Interviewer: What chemical problem does this site pose?

Designer: It is greasy in the middle and charged around the edge. The target is a DUF4919 domain-containing protein from Flavobacteriales. Its helices offer aromatic and other oily side chains, while nearby loops carry both acids and bases. A binder has to bury the first and pair with the second. Everything we discuss, structures and outcomes alike, is a computer model's prediction, not yet tested at the bench.

Interviewer: Here are the sequences, each numbered from one. The target: MSENDKKLIPYFQSKDLKKSDYAEIIKISNASLKEFPLNLRVMNFLGYIYHLDGNEAMANKVSHNFYGLFSAIFSSGDGRDCKTGFHVISVSHEYVVMNMLELEIASQGLSGDCDYLSLPKDKYKLPGVYFNITKLKEKGFDF
And the 63-residue starting binder, our first incumbent: DRVQAVVKLALRLAKDLGYDIDSFDPLIKKIKETKDEIKAMKLAIKLLSLVFKKDGYEEVKKQ

Interviewer: The first trial joins Leu9Phe + Leu13Lys + Ile45Phe. Binder Leu9 packs against target Phe74, Asp78 and Phe86, Leu13 against Arg80, and Ile45, on helix 3, against Tyr67, Phe70 and Met100. Does this variant retain less affinity for the target than the incumbent?

Designer: Yes, far less, by prediction, so the incumbent stays. The model no longer places the three new side chains with confidence, so there are no contacts to read. Lys13 would bring positive charge towards Arg80, which may hurt, but the mutations aren't separated.

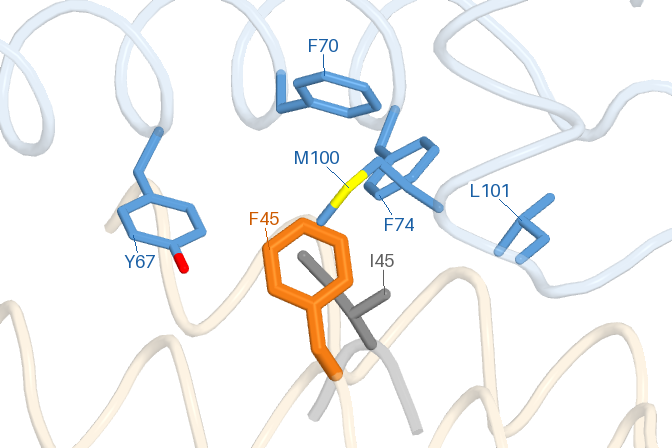
Ile45Phe, with the old side chain gray, the new one orange and the target's Tyr67, Phe70, Phe74, Met100 and Leu101 blue. The close-ups each come from a single predicted structure, whose polar contacts are dashed; the text follows the consensus of the predictions, so the two can differ.

Interviewer: Next is Met41Leu + Lys42Tyr on helix 3. Met41 touches target Tyr67 and Ser71; Lys42 touches Tyr67. Does the pair cost us anything in binding to the target?

Designer: Yes, a great deal of predicted binding is lost, and the incumbent stays. Leu41 keeps Tyr67 but drops Ser71, and Tyr42 is only marginally near Tyr67. Those changes look too small to explain so large a drop.

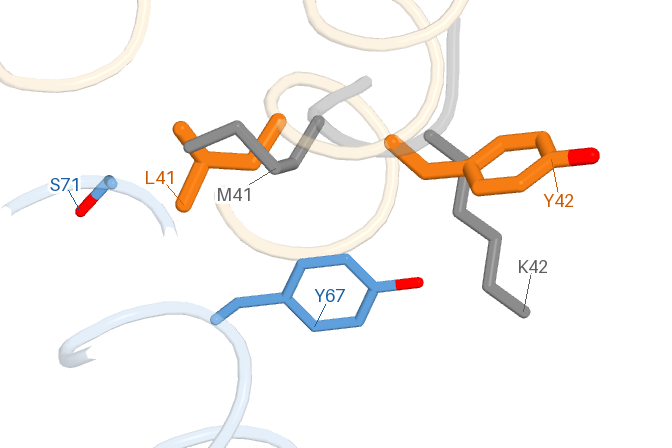
Met41Leu + Lys42Tyr beside the target's Tyr67 and Ser71.

Interviewer: Ile45 again, alone this time: Ile45Leu. It starts from the same contacts with Tyr67, Phe70 and Met100. How would binding to the target shift?

Designer: It would probably not shift, so the incumbent stays. Leu45 still meets Tyr67 and Phe70, and exchanges Met100 for Phe74 and Leu101. One oily side chain replaces another of the same size, which likely explains the tie.

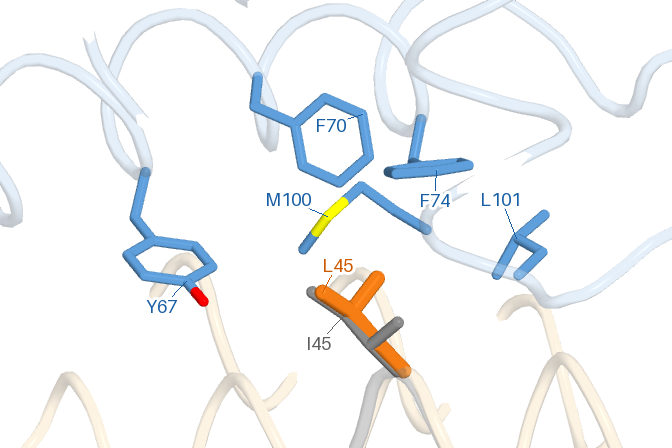
Ile45Leu among the target's Tyr67, Phe70, Phe74, Met100 and Leu101.

Interviewer: On helix 1, take Val6Thr + Leu17Gln. Val6 packs on target Phe74, Leu17 on Lys125 and Leu126. With respect to the target, does this variant bind more tightly than the incumbent?

Designer: No, predicted binding is essentially unchanged, and the incumbent stays. Thr6 keeps Phe74. Gln17 keeps both its neighbours and gains a backbone hydrogen bond to Lys125, while Ser49 loses its bond to the backbone of Leu101. The retained packing may be why the added polarity is tolerated.

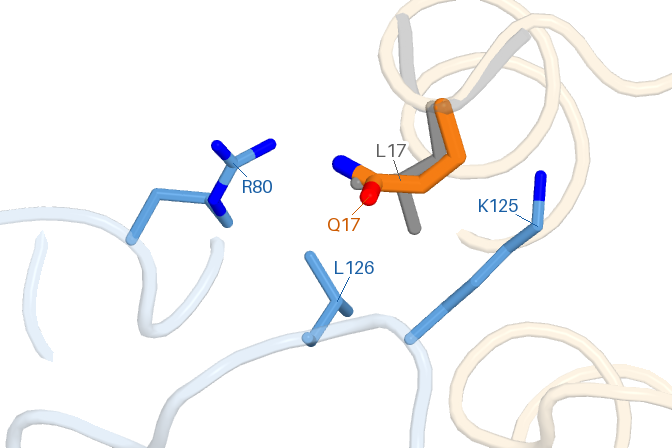
Leu17Gln near the target's Arg80, Lys125 and Leu126.

Interviewer: Then Ile38Asn + Ser49Lys, both on helix 3. Ile38 packs on target Ser63, His64 and Tyr67; Ser49 packs on Leu101 and hydrogen-bonds to its backbone. Does this variant retain less affinity than the incumbent?

Designer: No, it is predicted to retain about the same; the incumbent stays. Asn38 loses His64. Lys49 forms a salt bridge with target Glu102, but binder Lys46 and Lys53 lose theirs to that same acid. The new charge pair probably replaces old ones rather than adding to them.

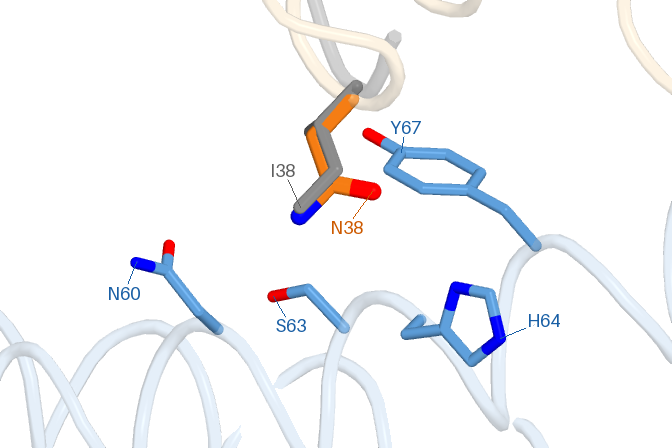
Ile38Asn facing the target's Asn60, Ser63, His64 and Tyr67.

Interviewer: Now Tyr19His + Glu37Phe. Tyr19, in a loop, packs on target Lys125. Glu37, on helix 3, is only marginally near His64. Does the pair cost us anything?

Designer: No, it gains predicted binding and becomes the new incumbent. His19 still packs on Lys125, while Phe37 now packs on His64 and Tyr67. An aromatic ring probably suits those neighbours better than an acid, though the trial can't divide credit between the two mutations.

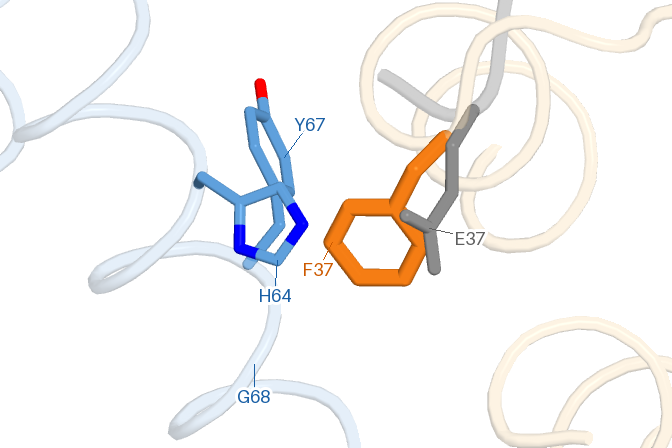
Glu37Phe beside the target's His64, Tyr67 and Gly68.

Interviewer: On that new background, try Arg2Lys + Leu13Thr + Met41Ser. Arg2 sits loosely near target His64, Gly68 and Ser71; Leu13 packs on Arg80, Met41 on Tyr67 and Ser71. How would binding shift?

Designer: It would probably not shift, and the incumbent stays. Lys2 packs on Ser71, Thr13 has little hold on Arg80, and Ser41 keeps only Tyr67. Lys2 preserves the positive charge, which may help offset the thinner packing elsewhere.

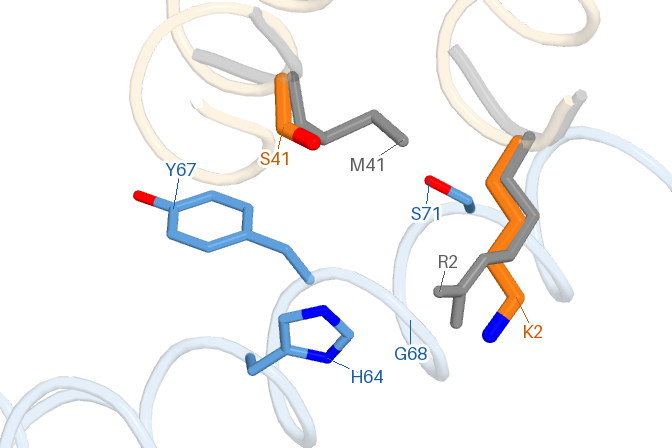
Arg2Lys + Met41Ser near the target's His64, Tyr67, Gly68 and Ser71.

Interviewer: Gln63Tyr changes the last residue, which has no steady target contact. Does this variant bind the target more tightly than the incumbent?

Designer: Yes, it is predicted to bind more tightly, and it becomes the incumbent. Yet Tyr63 has no steady contact either. The one gain is a backbone hydrogen bond from Leu17 to target Lys125, far too little to explain the result with any confidence.

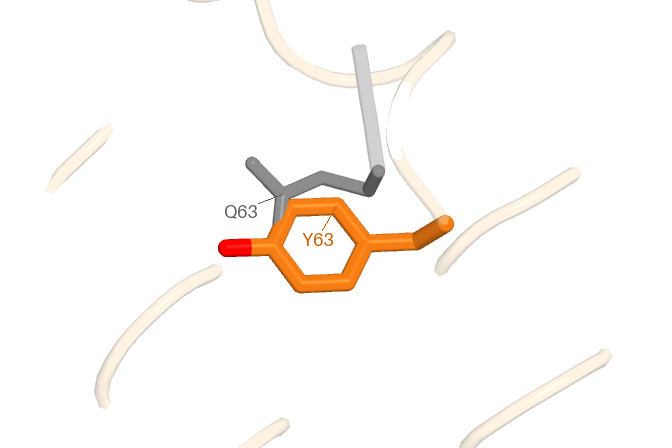
Gln63Tyr, with no target residue close enough to be drawn.

Interviewer: Next, Leu13Phe + Asp16Glu + Lys53Leu. Leu13 packs on target Arg80, and Asp16 forms a salt bridge with it. Lys53, in the tail, has a salt bridge with Glu102 and packs on Tyr124. Does this variant retain less affinity?

Designer: Yes, the prediction is weaker binding, so the incumbent stays. Phe13 reaches Asp78, Arg80 and Leu126, and Glu16 keeps its salt bridge. Leu53 packs on Lys123 and Tyr124 but, being uncharged, gives up Glu102. The contacts don't show which change does the harm.

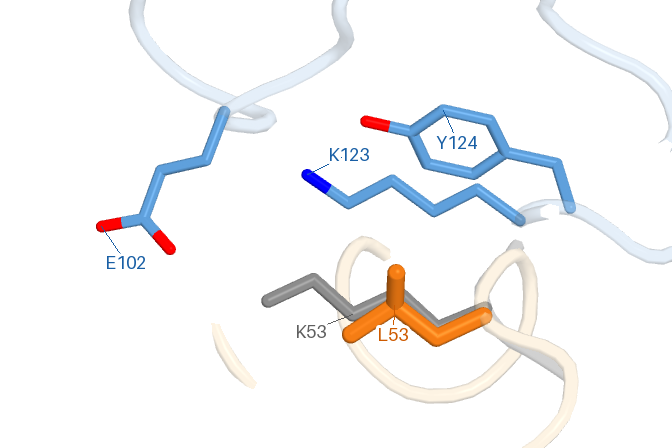
Lys53Leu near the target's Glu102, Lys123 and Tyr124.

Interviewer: Val6Ala + Arg12Tyr returns to helix 1. Val6 packs on target Ser71 and Phe74; Arg12 is marginally near Asp78. Does that cost us anything?

Designer: No predicted cost; binding holds, and the incumbent stays. Ala6 has only a faint contact with Phe74, while Tyr12 packs on Asp78. The new contact may offset the smaller side chain at position 6.

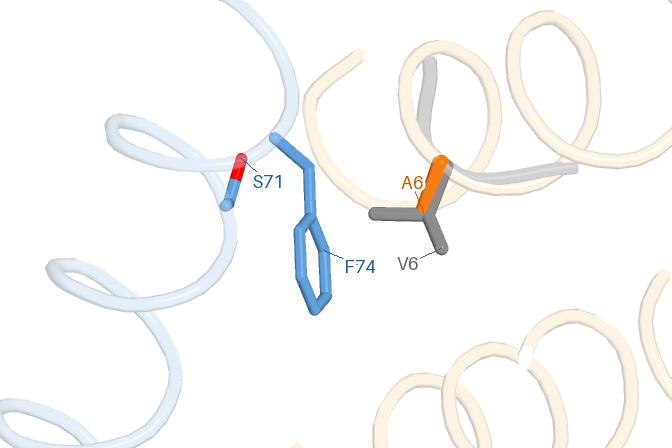
Val6Ala beside the target's Ser71 and Phe74.

Interviewer: What about Leu13Val + Leu48Ala? Leu13 packs on target Arg80, and Leu48, on helix 3, on Phe74 and Leu101. How would binding shift?

Designer: It would probably not shift; the incumbent stays. Val13 loses Arg80 and Ala48 loses Leu101, as one might expect of shorter side chains, but Ala48 keeps Phe74. Why the losses cost nothing isn't clear from the contacts.

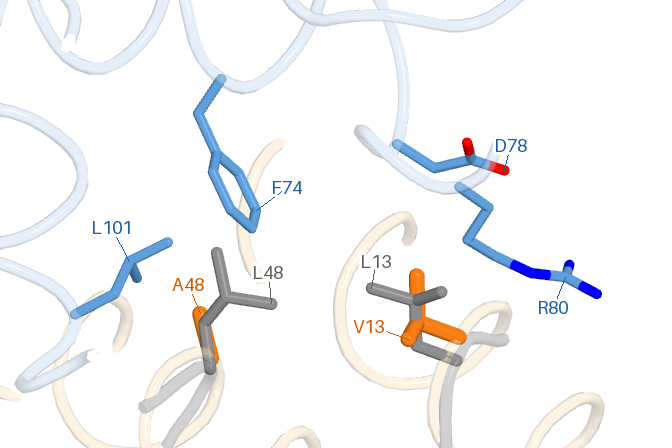
Leu13Val + Leu48Ala near the target's Phe74, Asp78, Arg80 and Leu101.

Interviewer: Then Ile38Leu + Lys42His + Lys53Arg. Ile38 now packs on target Asn60, Ser63, His64 and Tyr67, Lys42 on Tyr67, and Lys53 still has Glu102 and Tyr124. Does this variant bind more tightly?

Designer: No, binding is predicted to be essentially unchanged, and the incumbent stays. Leu38 keeps all four neighbours, as a similarly sized oily residue plausibly would. His42 mostly loses Tyr67, and Arg53 keeps Tyr124 but not the salt bridge.

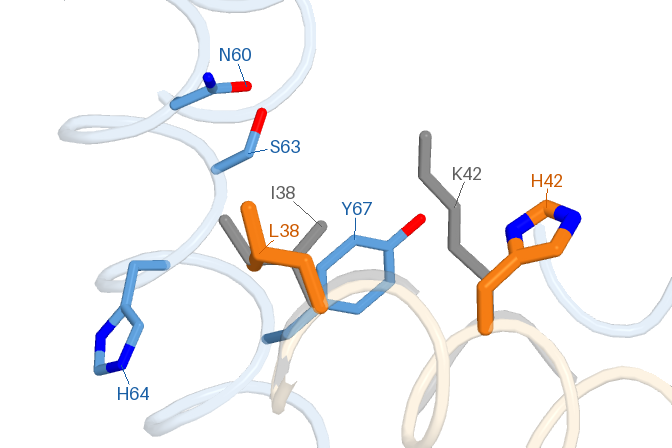
Ile38Leu + Lys42His around the target's Asn60, Ser63, His64 and Tyr67.

Interviewer: Asp16Glu on its own: the old residue forms a salt bridge with target Arg80. Does the variant retain less affinity than the incumbent?

Designer: No, it is predicted to retain about the same, and the incumbent stays. Glu16 keeps the salt bridge, since it carries the same charge, but it also comes close to target Asp78, another acid. That may cancel any benefit of the longer side chain.

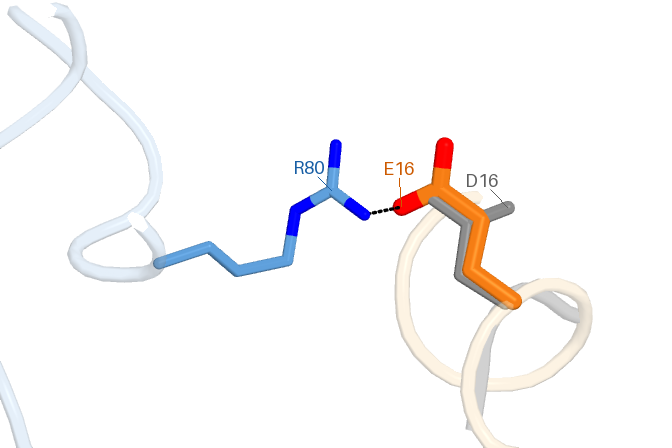
Asp16Glu facing the target's Arg80.

Interviewer: Now Ala5Asn + Pro26Gly + Lys53Ser. Ala5 is marginally near target Ser75, Pro26 on helix 2 touches nothing, and Lys53 has its salt bridge with Glu102 and packing on Tyr124. Does this cost us anything?

Designer: No, it gains predicted binding and becomes the incumbent. Oddly, Asn5 and Gly26 have no steady target contact, and Ser53 only grazes Lys123, Tyr124 and Lys125. The contacts don't explain the gain, and the mutations aren't separated.

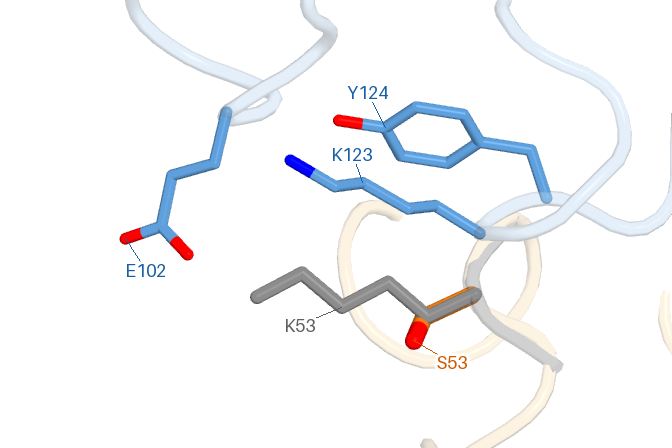
Lys53Ser near the target's Glu102, Lys123 and Tyr124.

Interviewer: Leu13Asp + Ile38Thr + Lys54Val comes next. Leu13 packs on target Arg80, and Ile38 on Asn60, Ser63, His64 and Tyr67. Lys54 hydrogen-bonds to the backbone of Lys121, pairs backbone to backbone with Lys123, and packs on Asp122, Lys123 and Tyr124. How would binding shift?

Designer: It would likely weaken greatly, so the incumbent stays. Asp13 gains a salt bridge with Arg80, but Thr38 keeps only Tyr67. Val54 keeps the backbone pairing and loses the bond to Lys121 and the contact with Asp122. Losing a positive charge near that acid may contribute, though no single mutation can be blamed.

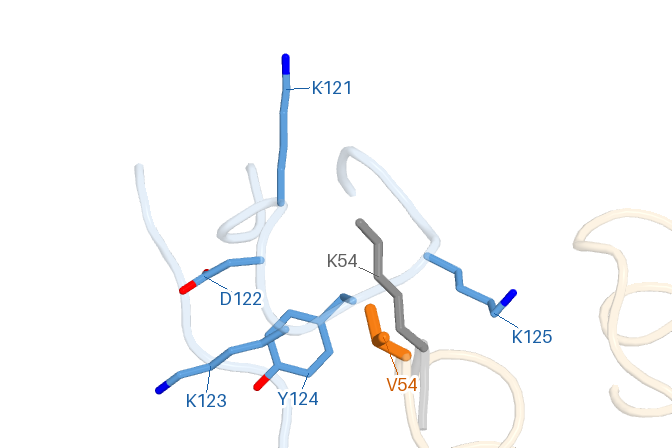
Lys54Val along the target's Lys121, Asp122, Lys123, Tyr124 and Lys125.

Interviewer: Asp16Glu once more, on the newer background, where Asp16 packs on target Arg80 as well as pairing with it. Does it bind more tightly now?

Designer: No, predicted binding is again essentially unchanged, and the incumbent stays. The salt bridge survives and Glu16 again sits close to Asp78, so the same trade-off probably applies.

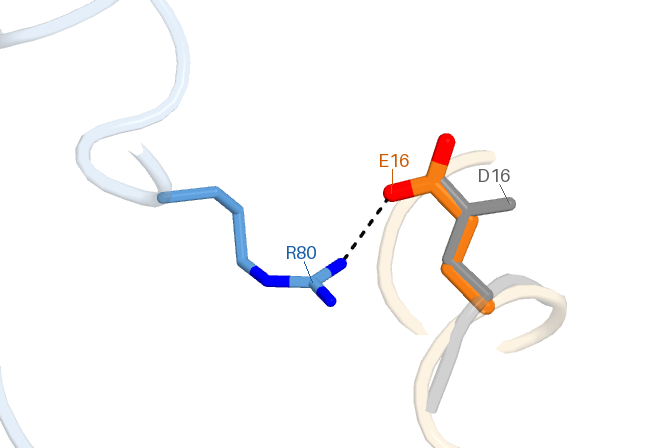
Asp16Glu on the newer background, facing the target's Arg80.

Interviewer: Arg2Tyr, alone. Arg2 sits loosely near target His64, Gly68 and Ser71. Does the variant retain less affinity?

Designer: Yes, it is predicted to bind less well, and the incumbent stays. Yet Tyr2 packs on Gly68 and Ser71 and adds a backbone hydrogen bond to Ser71. More contact doesn't bring stronger predicted binding here; the lost positive charge is a possible reason.

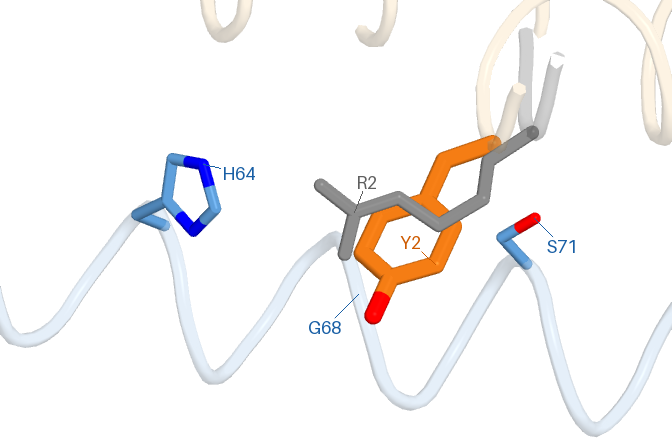
Arg2Tyr beside the target's His64, Gly68 and Ser71.

Interviewer: And Leu13Ala + Leu48Phe? Leu13 packs on target Arg80, Leu48 on Phe74 and Leu101. Does the pair cost us anything?

Designer: Yes, some predicted binding is lost, and the incumbent stays. Ala13 barely reaches Arg80. Phe48 gains Asp78 and Phe86, but Leu9 loses Phe74, Asp78 and Phe86. The bulkier ring probably takes over space that Leu9 was using.

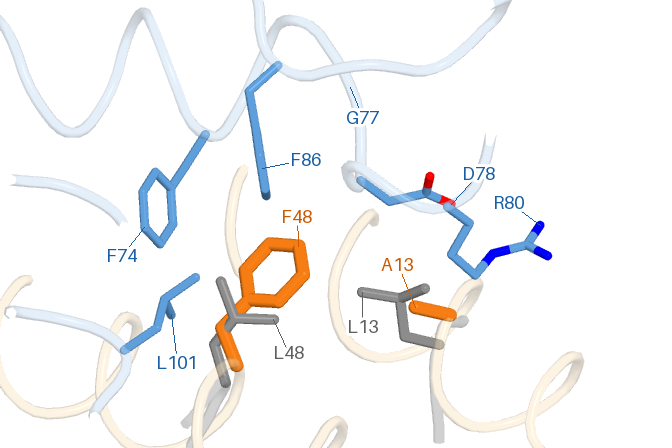
Leu13Ala + Leu48Phe near the target's Phe74, Gly77, Asp78, Arg80, Phe86 and Leu101.

Interviewer: So which design finishes best?

Designer: The one carrying Ala5Asn, Tyr19His, Pro26Gly, Glu37Phe, Lys53Ser and Gln63Tyr, predicted to bind far better than the start: DRVQNVVKLALRLAKDLGHDIDSFDGLIKKIKETKDFIKAMKLAIKLLSLVFSKDGYEEVKKY

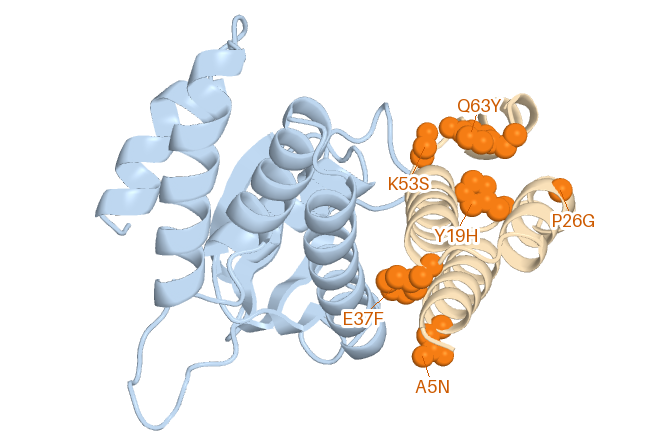
The whole final complex, target pale blue and binder pale orange, with side chains that differ from the start as orange spheres.

Interviewer: What does this target want from a binder?

Designer: The predictions favor an oily core on two helices. Leu9 and Leu48 cover target Phe74, and Ile45 lies across Tyr67, Phe70 and Met100. Leucine also serves at 45, and alanine at 48 was tolerated, but phenylalanine at 48 came with a loss. At 37, an aromatic facing His64 and Tyr67 looks better than an acid, though it arrived with another mutation. Position 38 accepts isoleucine or leucine, and even asparagine in one pairing.

Around the rim, charge matters. Keep an acid at 16 for Arg80, and a positive residue at 2, where lysine was tolerated and tyrosine was not. Lys46 offers a partner for Glu102, and Lys54 is best left alone, with the caveat that its replacement was tested only in company. Lys53's salt bridge seems dispensable: arginine lost it at no cost, and serine came with a gain.

Avoid judging a mutation by contacts alone. Tyr2 gained them and was predicted weaker; Tyr63 made none and was predicted stronger.